# Designing a minibinder for an OmpR/PhoB-type domain

The target is an OmpR/PhoB-type domain-containing protein from Chloroflexota.

Target sequence: MIVRGRKVVLRPTEYRLLYHLVSNAGRLLTHETLLSKVWGREYRDESHYLRLYITYLRQKLEKDPAHPHYILTERGVGYRFKELADGHK

Starting binder sequence: GPSSAEDANLSDAEFVARMSKREKERAERAAAEPAGGEFEEELSQHLLEAVIFFLENGDREATIKSLKAAMNGDLKEIKKIYEEAKKAVNQ

This is the structural model for those sequences.
């Protein structure tokens, strides 16, 4: 992912956001919860920061960001990461 | 913006398309991204490839381990994870 002089990488905050989503796969995480965990409690009301970074993540992770497979929106509430198989078998 | 209710009806992509460059830059600064914090751009690229590989294989534990190493900036762990994923991809 290279040719246009741009590399496809996640910034540290994008990794942090993805970490919290994946660690809680299958569970609904509210805007406030995600903002507090990723930006800090003083940013818990800055929903537009979260929406921006979710869009960044989808663009880098999803095959079709307009119809995400992994990072799902729960309208008006927050986000849910698609439930992942547990390797416990 | 002027109407929170209208913003709530937009998809995230539609909302972000309406954000100014200045607003996006404020969000990025609030994230406390370090200036010049991409010390190993090649290593960061390969770590993302490993995360996607583990995620697509449904390996929850490897995915979380990879993300945790990335969050901590643990260069030795990141390099180890990259080498393991590289072997898996080549098989």
């Amino acid at each position: 992912m290279i040719v246009r002089g741009r590399k496809v990488v996640l910034r540290p905050t994008e990794y942090r956001l993805l970490y919290h989503l994946v660690s809680n796969a299958g569970r609904l995480l509210t805007h406030e919860t995600l903002l507090s965990k990723v930006w800090g409690r003083e940013y818990r009301d800055e929903s537009h920061y979260l929406r921006l970074y979710i869009t960044y993540l989808r663009q880098k992770l999803e095959k079709d960001p307009a119809h995400p497979h992994y990072i799902l929106t729960e309208r008006g509430v927050g986000y849910r990461f698609k439930e992942l198989a547990d390797g416990h078998k | 913006g002027p109407s929170s209710a209208e913003d709530a009806n937009l998809s995230d992509a539609e909302f972000v398309a309406r954000m100014s460059k200045r607003e996006k830059e404020r969000a990025e600064r609030a994230a406390a991204e370090p200036a010049g914090g991409e010390f190993e751009e090649e290593l960061s690229q390969h770590l993302l490839e490993a995360v996607i590989f583990f995620l697509e294989n449904g390996d929850r534990e490897a995915t979380i381990k990879s993300l945790k190493a990335a969050m901590n900036g643990d260069l030795k762990e990141i390099k180890k994870i990259y080498e393991e994923a590289k072997k898996a991809v080549n098989q």

All structures and outcomes here are computed predictions, untested by experiment.

## Binder helices 3 and 4

The first variant combines A27P and S44G, and predicted binding is about the same as for the starting design. Binder Ala27 rests against target Tyr49; proline keeps that contact and also reaches target Trp39 and Tyr53. Binder Gly44 largely gives up the serine's contacts with target Val9 and Tyr15. Gains and losses may cancel, and the starting design remains the incumbent, the best design so far.

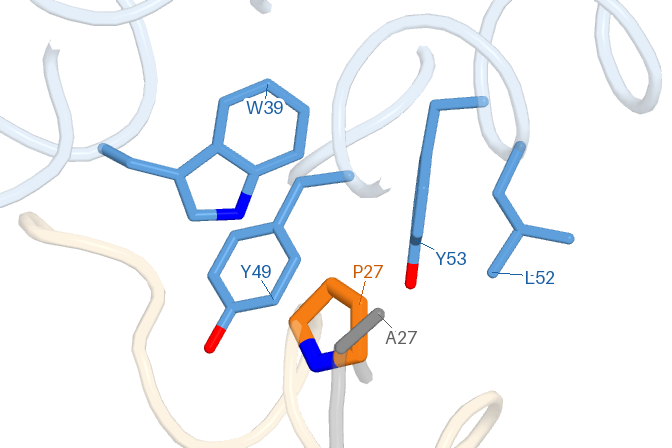
A27P, with the old side chain in gray, the new one in orange and target Trp39, Tyr49 and Tyr53 in blue. In every panel, a dashed line is a polar contact in that particular model; the text goes by what most predictions agree on, which may be fewer bonds.

I52L leaves predicted binding essentially unchanged. Binder Ile52 only grazes target Lys60 and Leu61, whereas leucine settles against Leu61. Binder Leu55 loses its own contact with that residue, so one hydrophobic contact appears to replace another. The mutation is not kept.

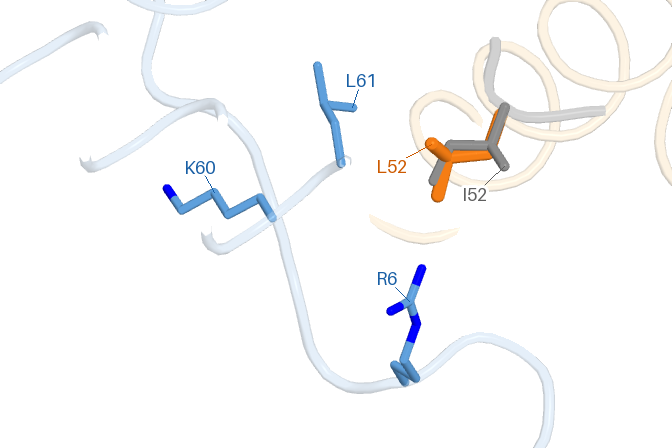
I52L beside target Lys60 and Leu61.

## The surface around target Arg51

V16N is predicted to destabilize the complex. Binder Val16 lies against target Leu52 and Thr55, and asparagine retains only Leu52. Binder Glu28 also stops packing against target Arg11. A polar amide is probably a poor substitute for valine's methyl groups on this largely nonpolar patch.

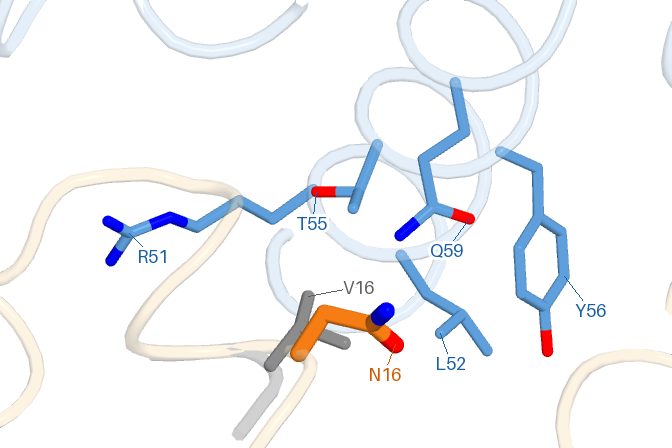
V16N near target Leu52 and Thr55.

With D7S, predicted binding stays level. Binder residue 7 keeps its backbone hydrogen bond to target Arg51, and serine adds one through its side chain. Hydrogen bonds at a surface compete with water, which may be why this one brings no clear benefit. The incumbent keeps Asp7.

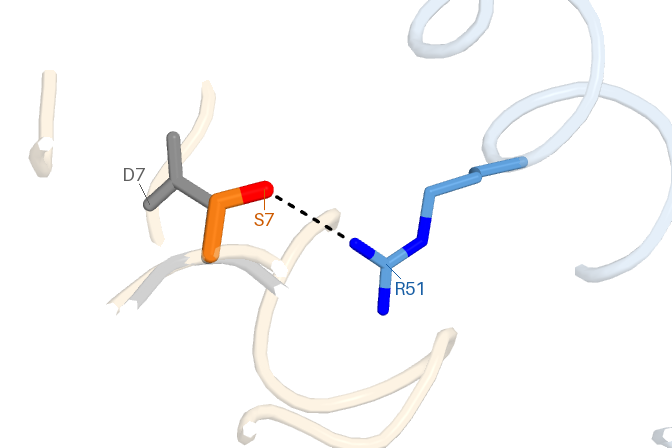
D7S next to target Arg51.

Pairing D12L with R60V gives weaker predicted binding. Binder Asp12 forms salt bridges with target Arg51 and Arg58 and hydrogen bonds with Thr73 and Tyr79. Leucine offers only packing, against target Arg51, Ile54 and Tyr79, and the backbone of binder Asp7, Leu10 and Ser11 lets go of Arg51. Binder Val60 loses the arginine's hydrogen bond to the target Ser23 backbone. The broken polar network is a plausible cause, though neither mutation is isolated.

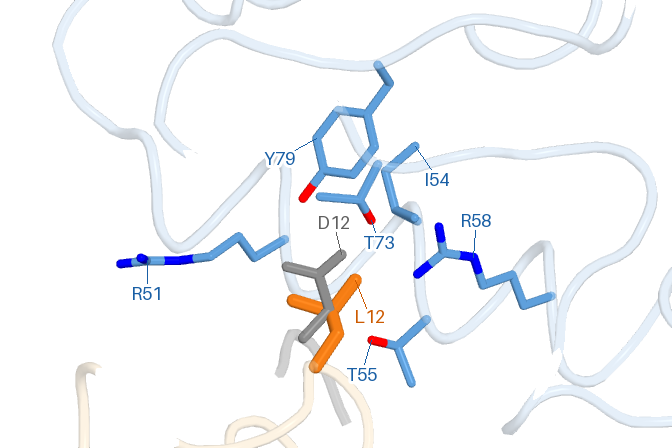
D12L among target Arg51, Arg58, Thr73 and Tyr79.

F15L with A70L is predicted to destabilize the complex. Binder Phe15 spans target His48 and Arg51, but leucine reaches only Arg51, and the binder's backbone hydrogen bonds to that arginine vanish again. Binder residue 70 touches target Tyr15 either way. The aromatic ring may help position the arginine, although added bulk at position 70 could also matter.

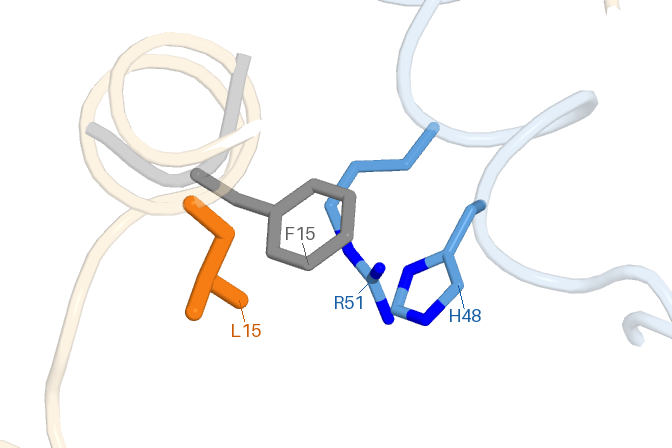
F15L beside target His48 and Arg51.

## Target Arg11 and the binder's rim

Predicted binding is weaker for A13N together with E33Q. Binder residue 13 only brushes target Thr55, with asparagine also coming near Pro65 and Ala66, and binder residue 33 stays at the fringe of target Pro12. These faint contacts do not explain the loss.

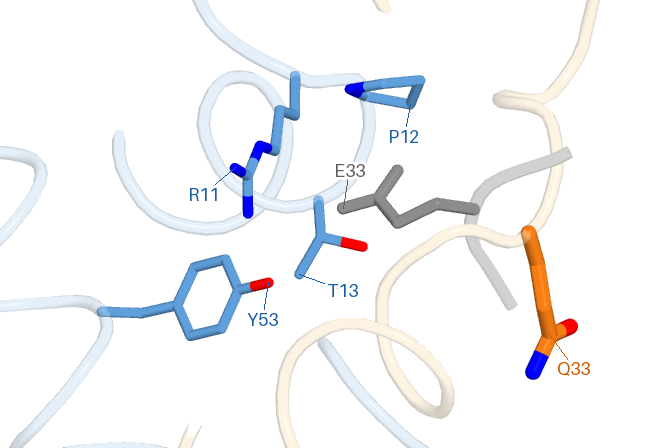
E33Q near target Arg11, Pro12 and Thr13.

E28R with P34L is predicted to stabilize the complex, and this variant becomes the incumbent. Binder Arg28 keeps the glutamate's hydrogen bond to target Tyr56 but loses its salt bridge to Arg11 and its packing against Arg11 and Tyr53. Neither proline nor leucine at binder position 34 has a consistent partner in this comparison. Farther away, binder Leu47, Ile52 and Met71 gain contacts with target Leu10, Met1 and Tyr15, respectively, while some other packing is lost. The benefit may come from a shift in how the binder sits, and neither mutation can be credited alone.

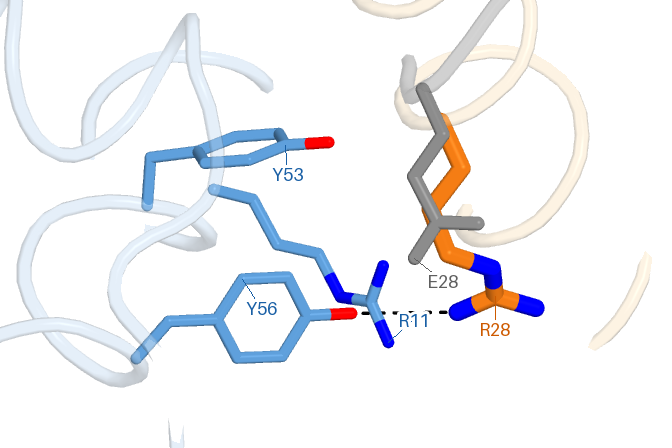
E28R with target Arg11, Tyr53 and Tyr56.

## The surface around target Leu10 and Tyr15

M71E weakens predicted binding relative to the new incumbent. Binder Met71 lies across target Tyr15, Arg16 and Tyr19, whereas glutamate hardly reaches Tyr15 and makes no salt bridge with Arg16. Binder Ile64 also loses target Tyr19 and Ser23. Despite the nearby positive charge, this site seems to prefer a flexible hydrophobic side chain.

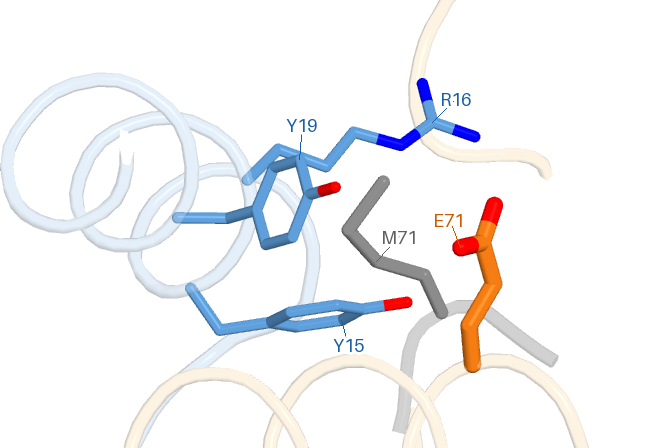
M71E facing target Tyr15, Arg16 and Tyr19.

L34K plus A70K is predicted to destabilize the complex greatly. Binder residue 34 still lacks a consistent partner, and Lys70 touches target Tyr15 as alanine did. However, binder Glu41 loses its salt bridge to target Lys7, and binder Ser44 and Leu47 lose their hold on target Leu10. A long, charged residue at position 70 may disturb the neighboring helix, but the effects of the two lysines cannot be separated.

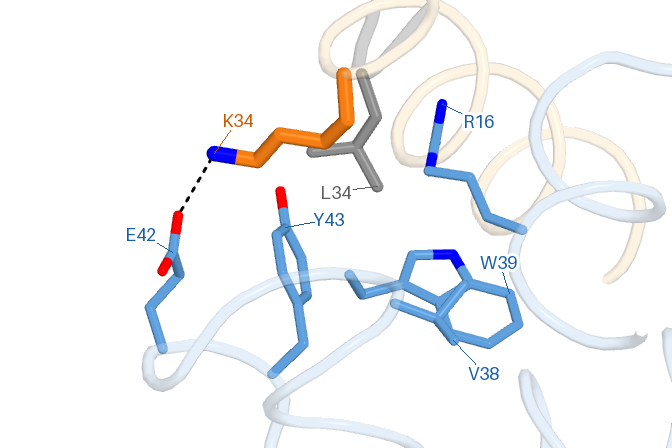
L34K near target Val38, Trp39 and Tyr43.

For R26K with S44R, predicted binding is far weaker. Binder residue 26 only skims target Tyr49 in either form. Binder Ser44 sits against target Val9 and hydrogen bonds to the Leu10 backbone; Arg44 trades both for a bond from its own backbone to target Tyr15. Binder Glu41 and Leu47 again lose target Lys7 and Leu10. Arginine is probably too large for this close approach, though R26K may contribute.

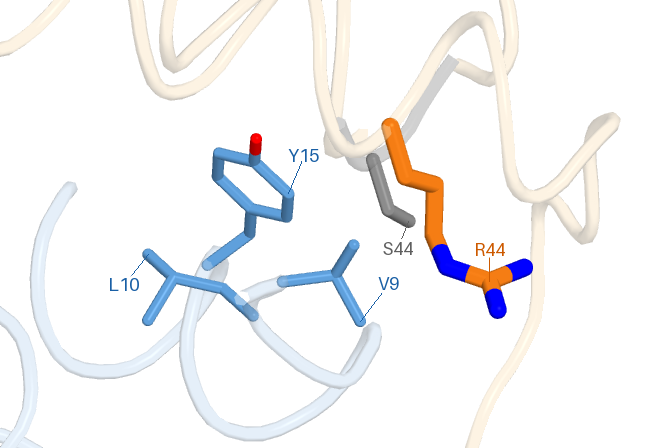
S44R beside target Val9, Leu10 and Tyr15.

S44G alone gives stronger predicted binding and joins E28R and P34L in the incumbent. The serine's hydrogen bond to target Leu10 gives way to a direct bond between the two backbones, while its packing against target Val9 disappears, as does that of binder Ile52 against target Met1. Lacking a side chain, glycine plausibly lets the chains draw closer. The same mutation brought no gain alongside A27P in the starting design, so either the proline masked it or its value depends on the background.

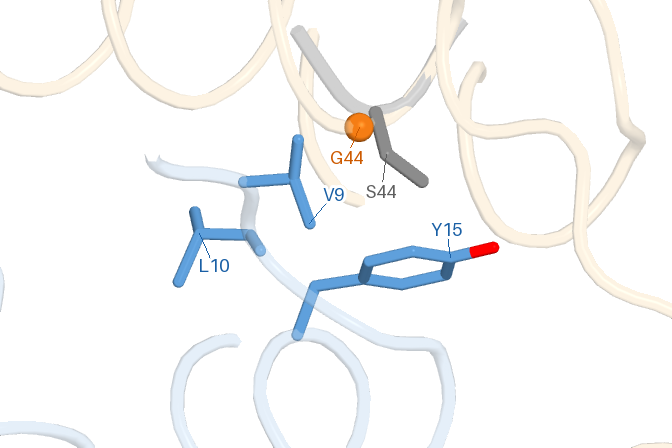
S44G beside target Val9, Leu10 and Tyr15.

## The two ends of the interface

A8S makes no appreciable difference to predicted binding. Binder Ala8 has only a glancing contact with target Arg51, while Ser8 forms a backbone hydrogen bond to target Arg75. As at position 7, an extra polar contact in helix 1 seems to be worth little, and the mutation is set aside.

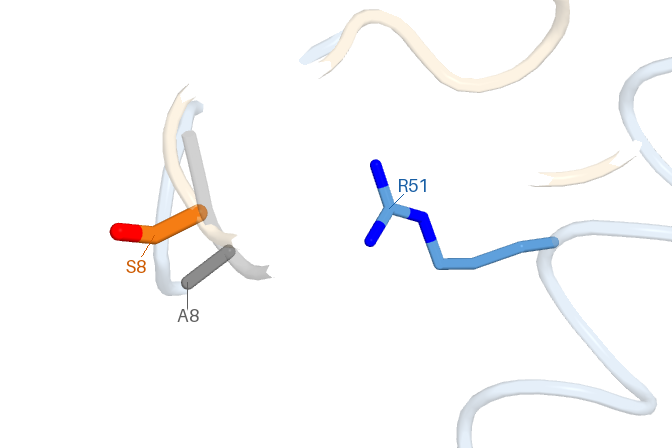
A8S near target Arg51.

I64K is predicted to leave the complex about as stable as before. Binder Ile64 contacts target Tyr19, Val22 and Ser23. Lysine keeps the latter two, and binder Ile52 regains target Met1. Lysine's methylene groups may supply enough packing while its charge stays in water. The incumbent retains Ile64.

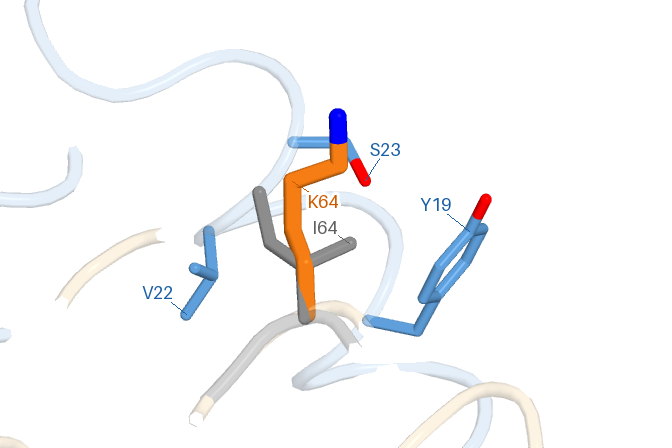
I64K facing target Tyr19, Val22 and Ser23.

## Packing along binder helices 3 and 4

A27K makes predicted binding much weaker. Lysine keeps the alanine's contact with target Tyr49 and adds His48, but binder Met19 and Lys24 lose target Leu52, and binder Ala30 loses target Tyr43. New contacts, including a salt bridge from binder Glu38 to target Arg11, do not compensate. Since proline was tolerated here alongside S44G, this position probably needs a compact residue to keep helix 3 seated.

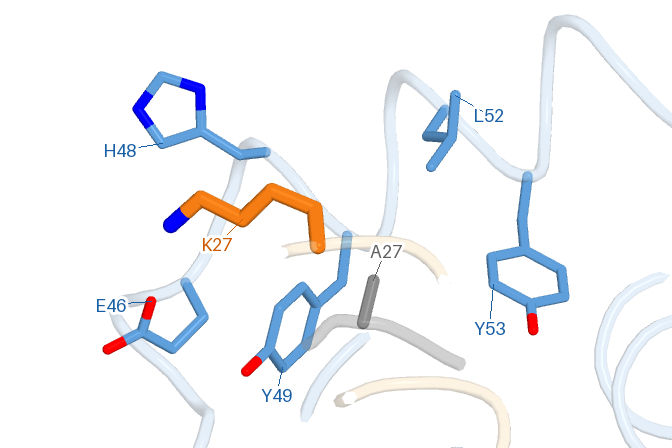
A27K among target His48, Tyr49 and Leu52.

L47S is predicted to destabilize the complex severely. Binder Leu47 bridges target Leu10 and Tyr15, while serine scarcely reaches Tyr15. Binder Phe39 also loses target Val9 and Arg11, and binder Ala31 loses target Trp39. A small polar side chain likely leaves a hydrophobic space unfilled, with effects that spread to its neighbors.

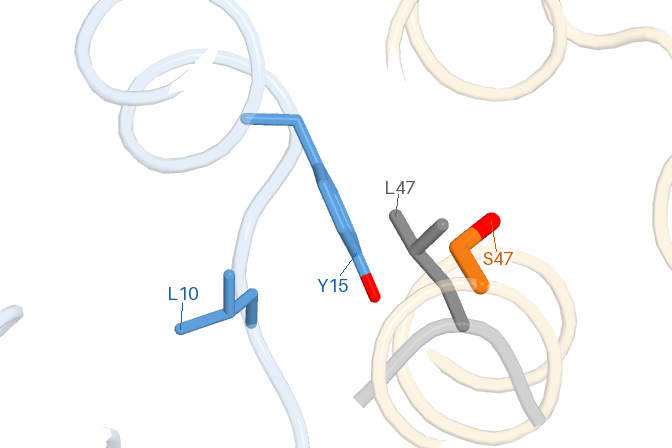
L47S with target Leu10 and Tyr15.

Combining L34Y and Q45F yields far weaker predicted binding. In the current incumbent, binder Leu34 rests on target Trp39, and tyrosine extends this to Val38 and Gly40. Binder Phe45 packs along target Lys7, Val8 and Val9, which glutamine only grazed. Yet binder Phe39 loses target Val9 and Arg11, binder Leu43 loses target Tyr15, and binder Arg28 comes close to the like charge of target Arg11. One or both rings may gain local contact at the expense of the overall fit.

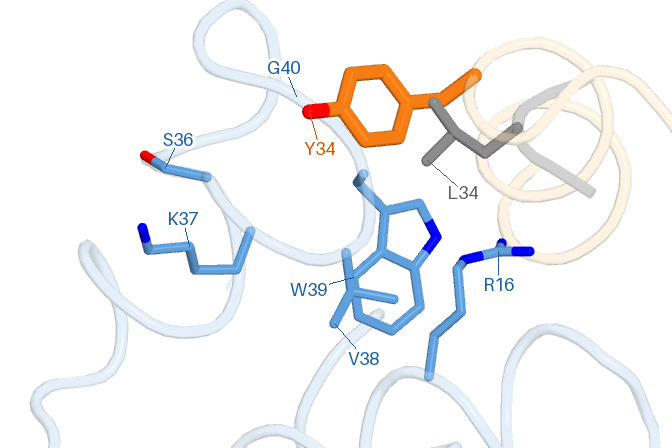
L34Y near target Val38, Trp39 and Gly40.

## Target His48 and Arg51

With A8L, predicted binding is much the same. The binder exchanges a marginal contact with target Arg51 for an equally marginal one with target Arg75. Alanine, serine and leucine all fare alike at position 8, suggesting that its side chain matters little. The incumbent stands.

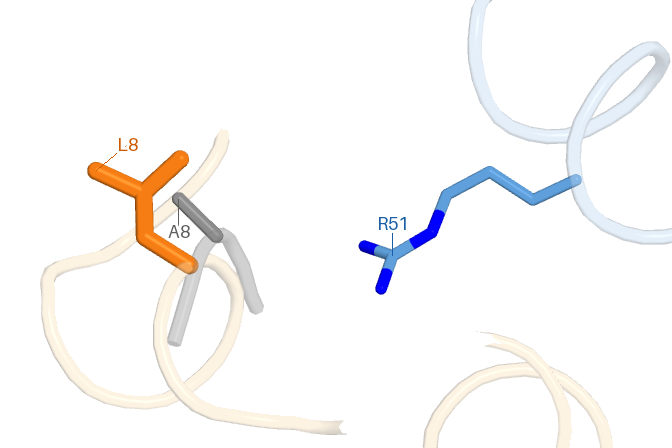
A8L near target Arg51.

F15Y with L34E has little net effect on predicted binding and is not carried forward. Binder Tyr15 preserves the phenylalanine's contacts with target His48 and Arg51, consistent with a preference for an aromatic ring. Binder Glu34 gives up the leucine's contact with target Trp39 and only brushes Arg11, while binder Phe39 loses target Val9, Arg11 and Pro12. The contacts do not explain why these losses are tolerated.

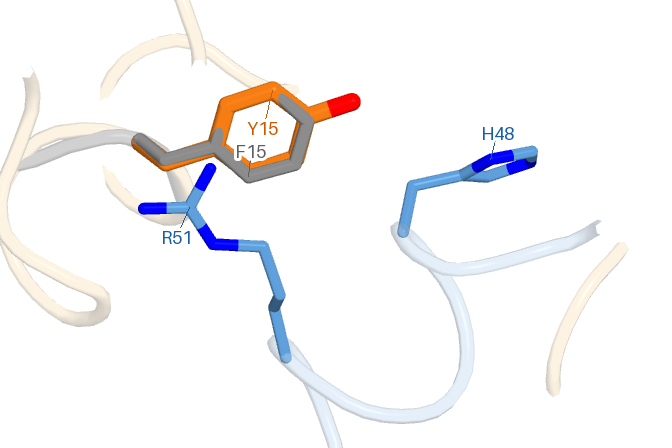
F15Y beside target His48 and Arg51.

## The whole interface

The best design carries E28R, P34L and S44G, and its predicted binding is far stronger than that of the starting design. Its interface is modelled with confidence.

Final binder sequence: GPSSAEDANLSDAEFVARMSKREKERARRAAAELAGGEFEEELGQHLLEAVIFFLENGDREATIKSLKAAMNGDLKEIKKIYEEAKKAVNQ

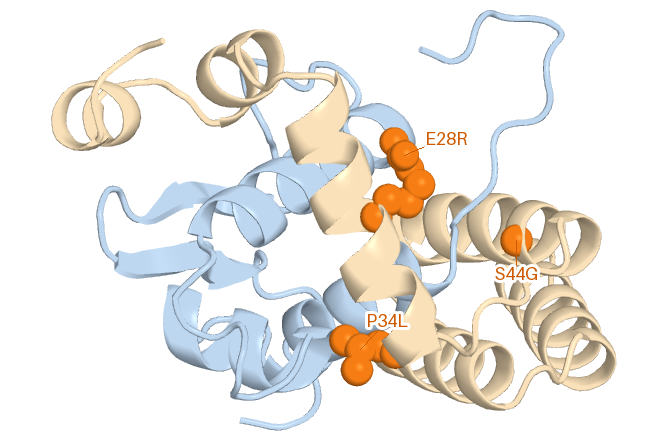
The final complex, with the target in pale blue, the binder in pale orange and the changes E28R, P34L and S44G as orange spheres.

Around target Leu10, Tyr15 and Tyr19, the predictions favor a close hydrophobic fit: glycine at binder position 44, leucine at 47 and a flexible nonpolar residue such as methionine at 71. Binder Leu48, Leu55 and Leu67 extend this surface, although no variant tests them.

Around target Arg51, they favor aspartate at binder position 12 and an aromatic ring at 15, both inferred from paired mutations. Nearby, a nonpolar residue at binder position 16 suits target Leu52, and a compact one at 27 suits target Tyr49. Binder Arg28 and Leu34 are supported only as a pair, while positions 7, 8, 52 and 64 tolerate the substitutions tried.

The predictions disfavor polar replacements at binder positions 16, 47 and 71 and a long, charged side chain at 27. Paired mutations also suggest avoiding added bulk at 44, 45 and 70, where a larger side chain may disturb the packing of its neighbors.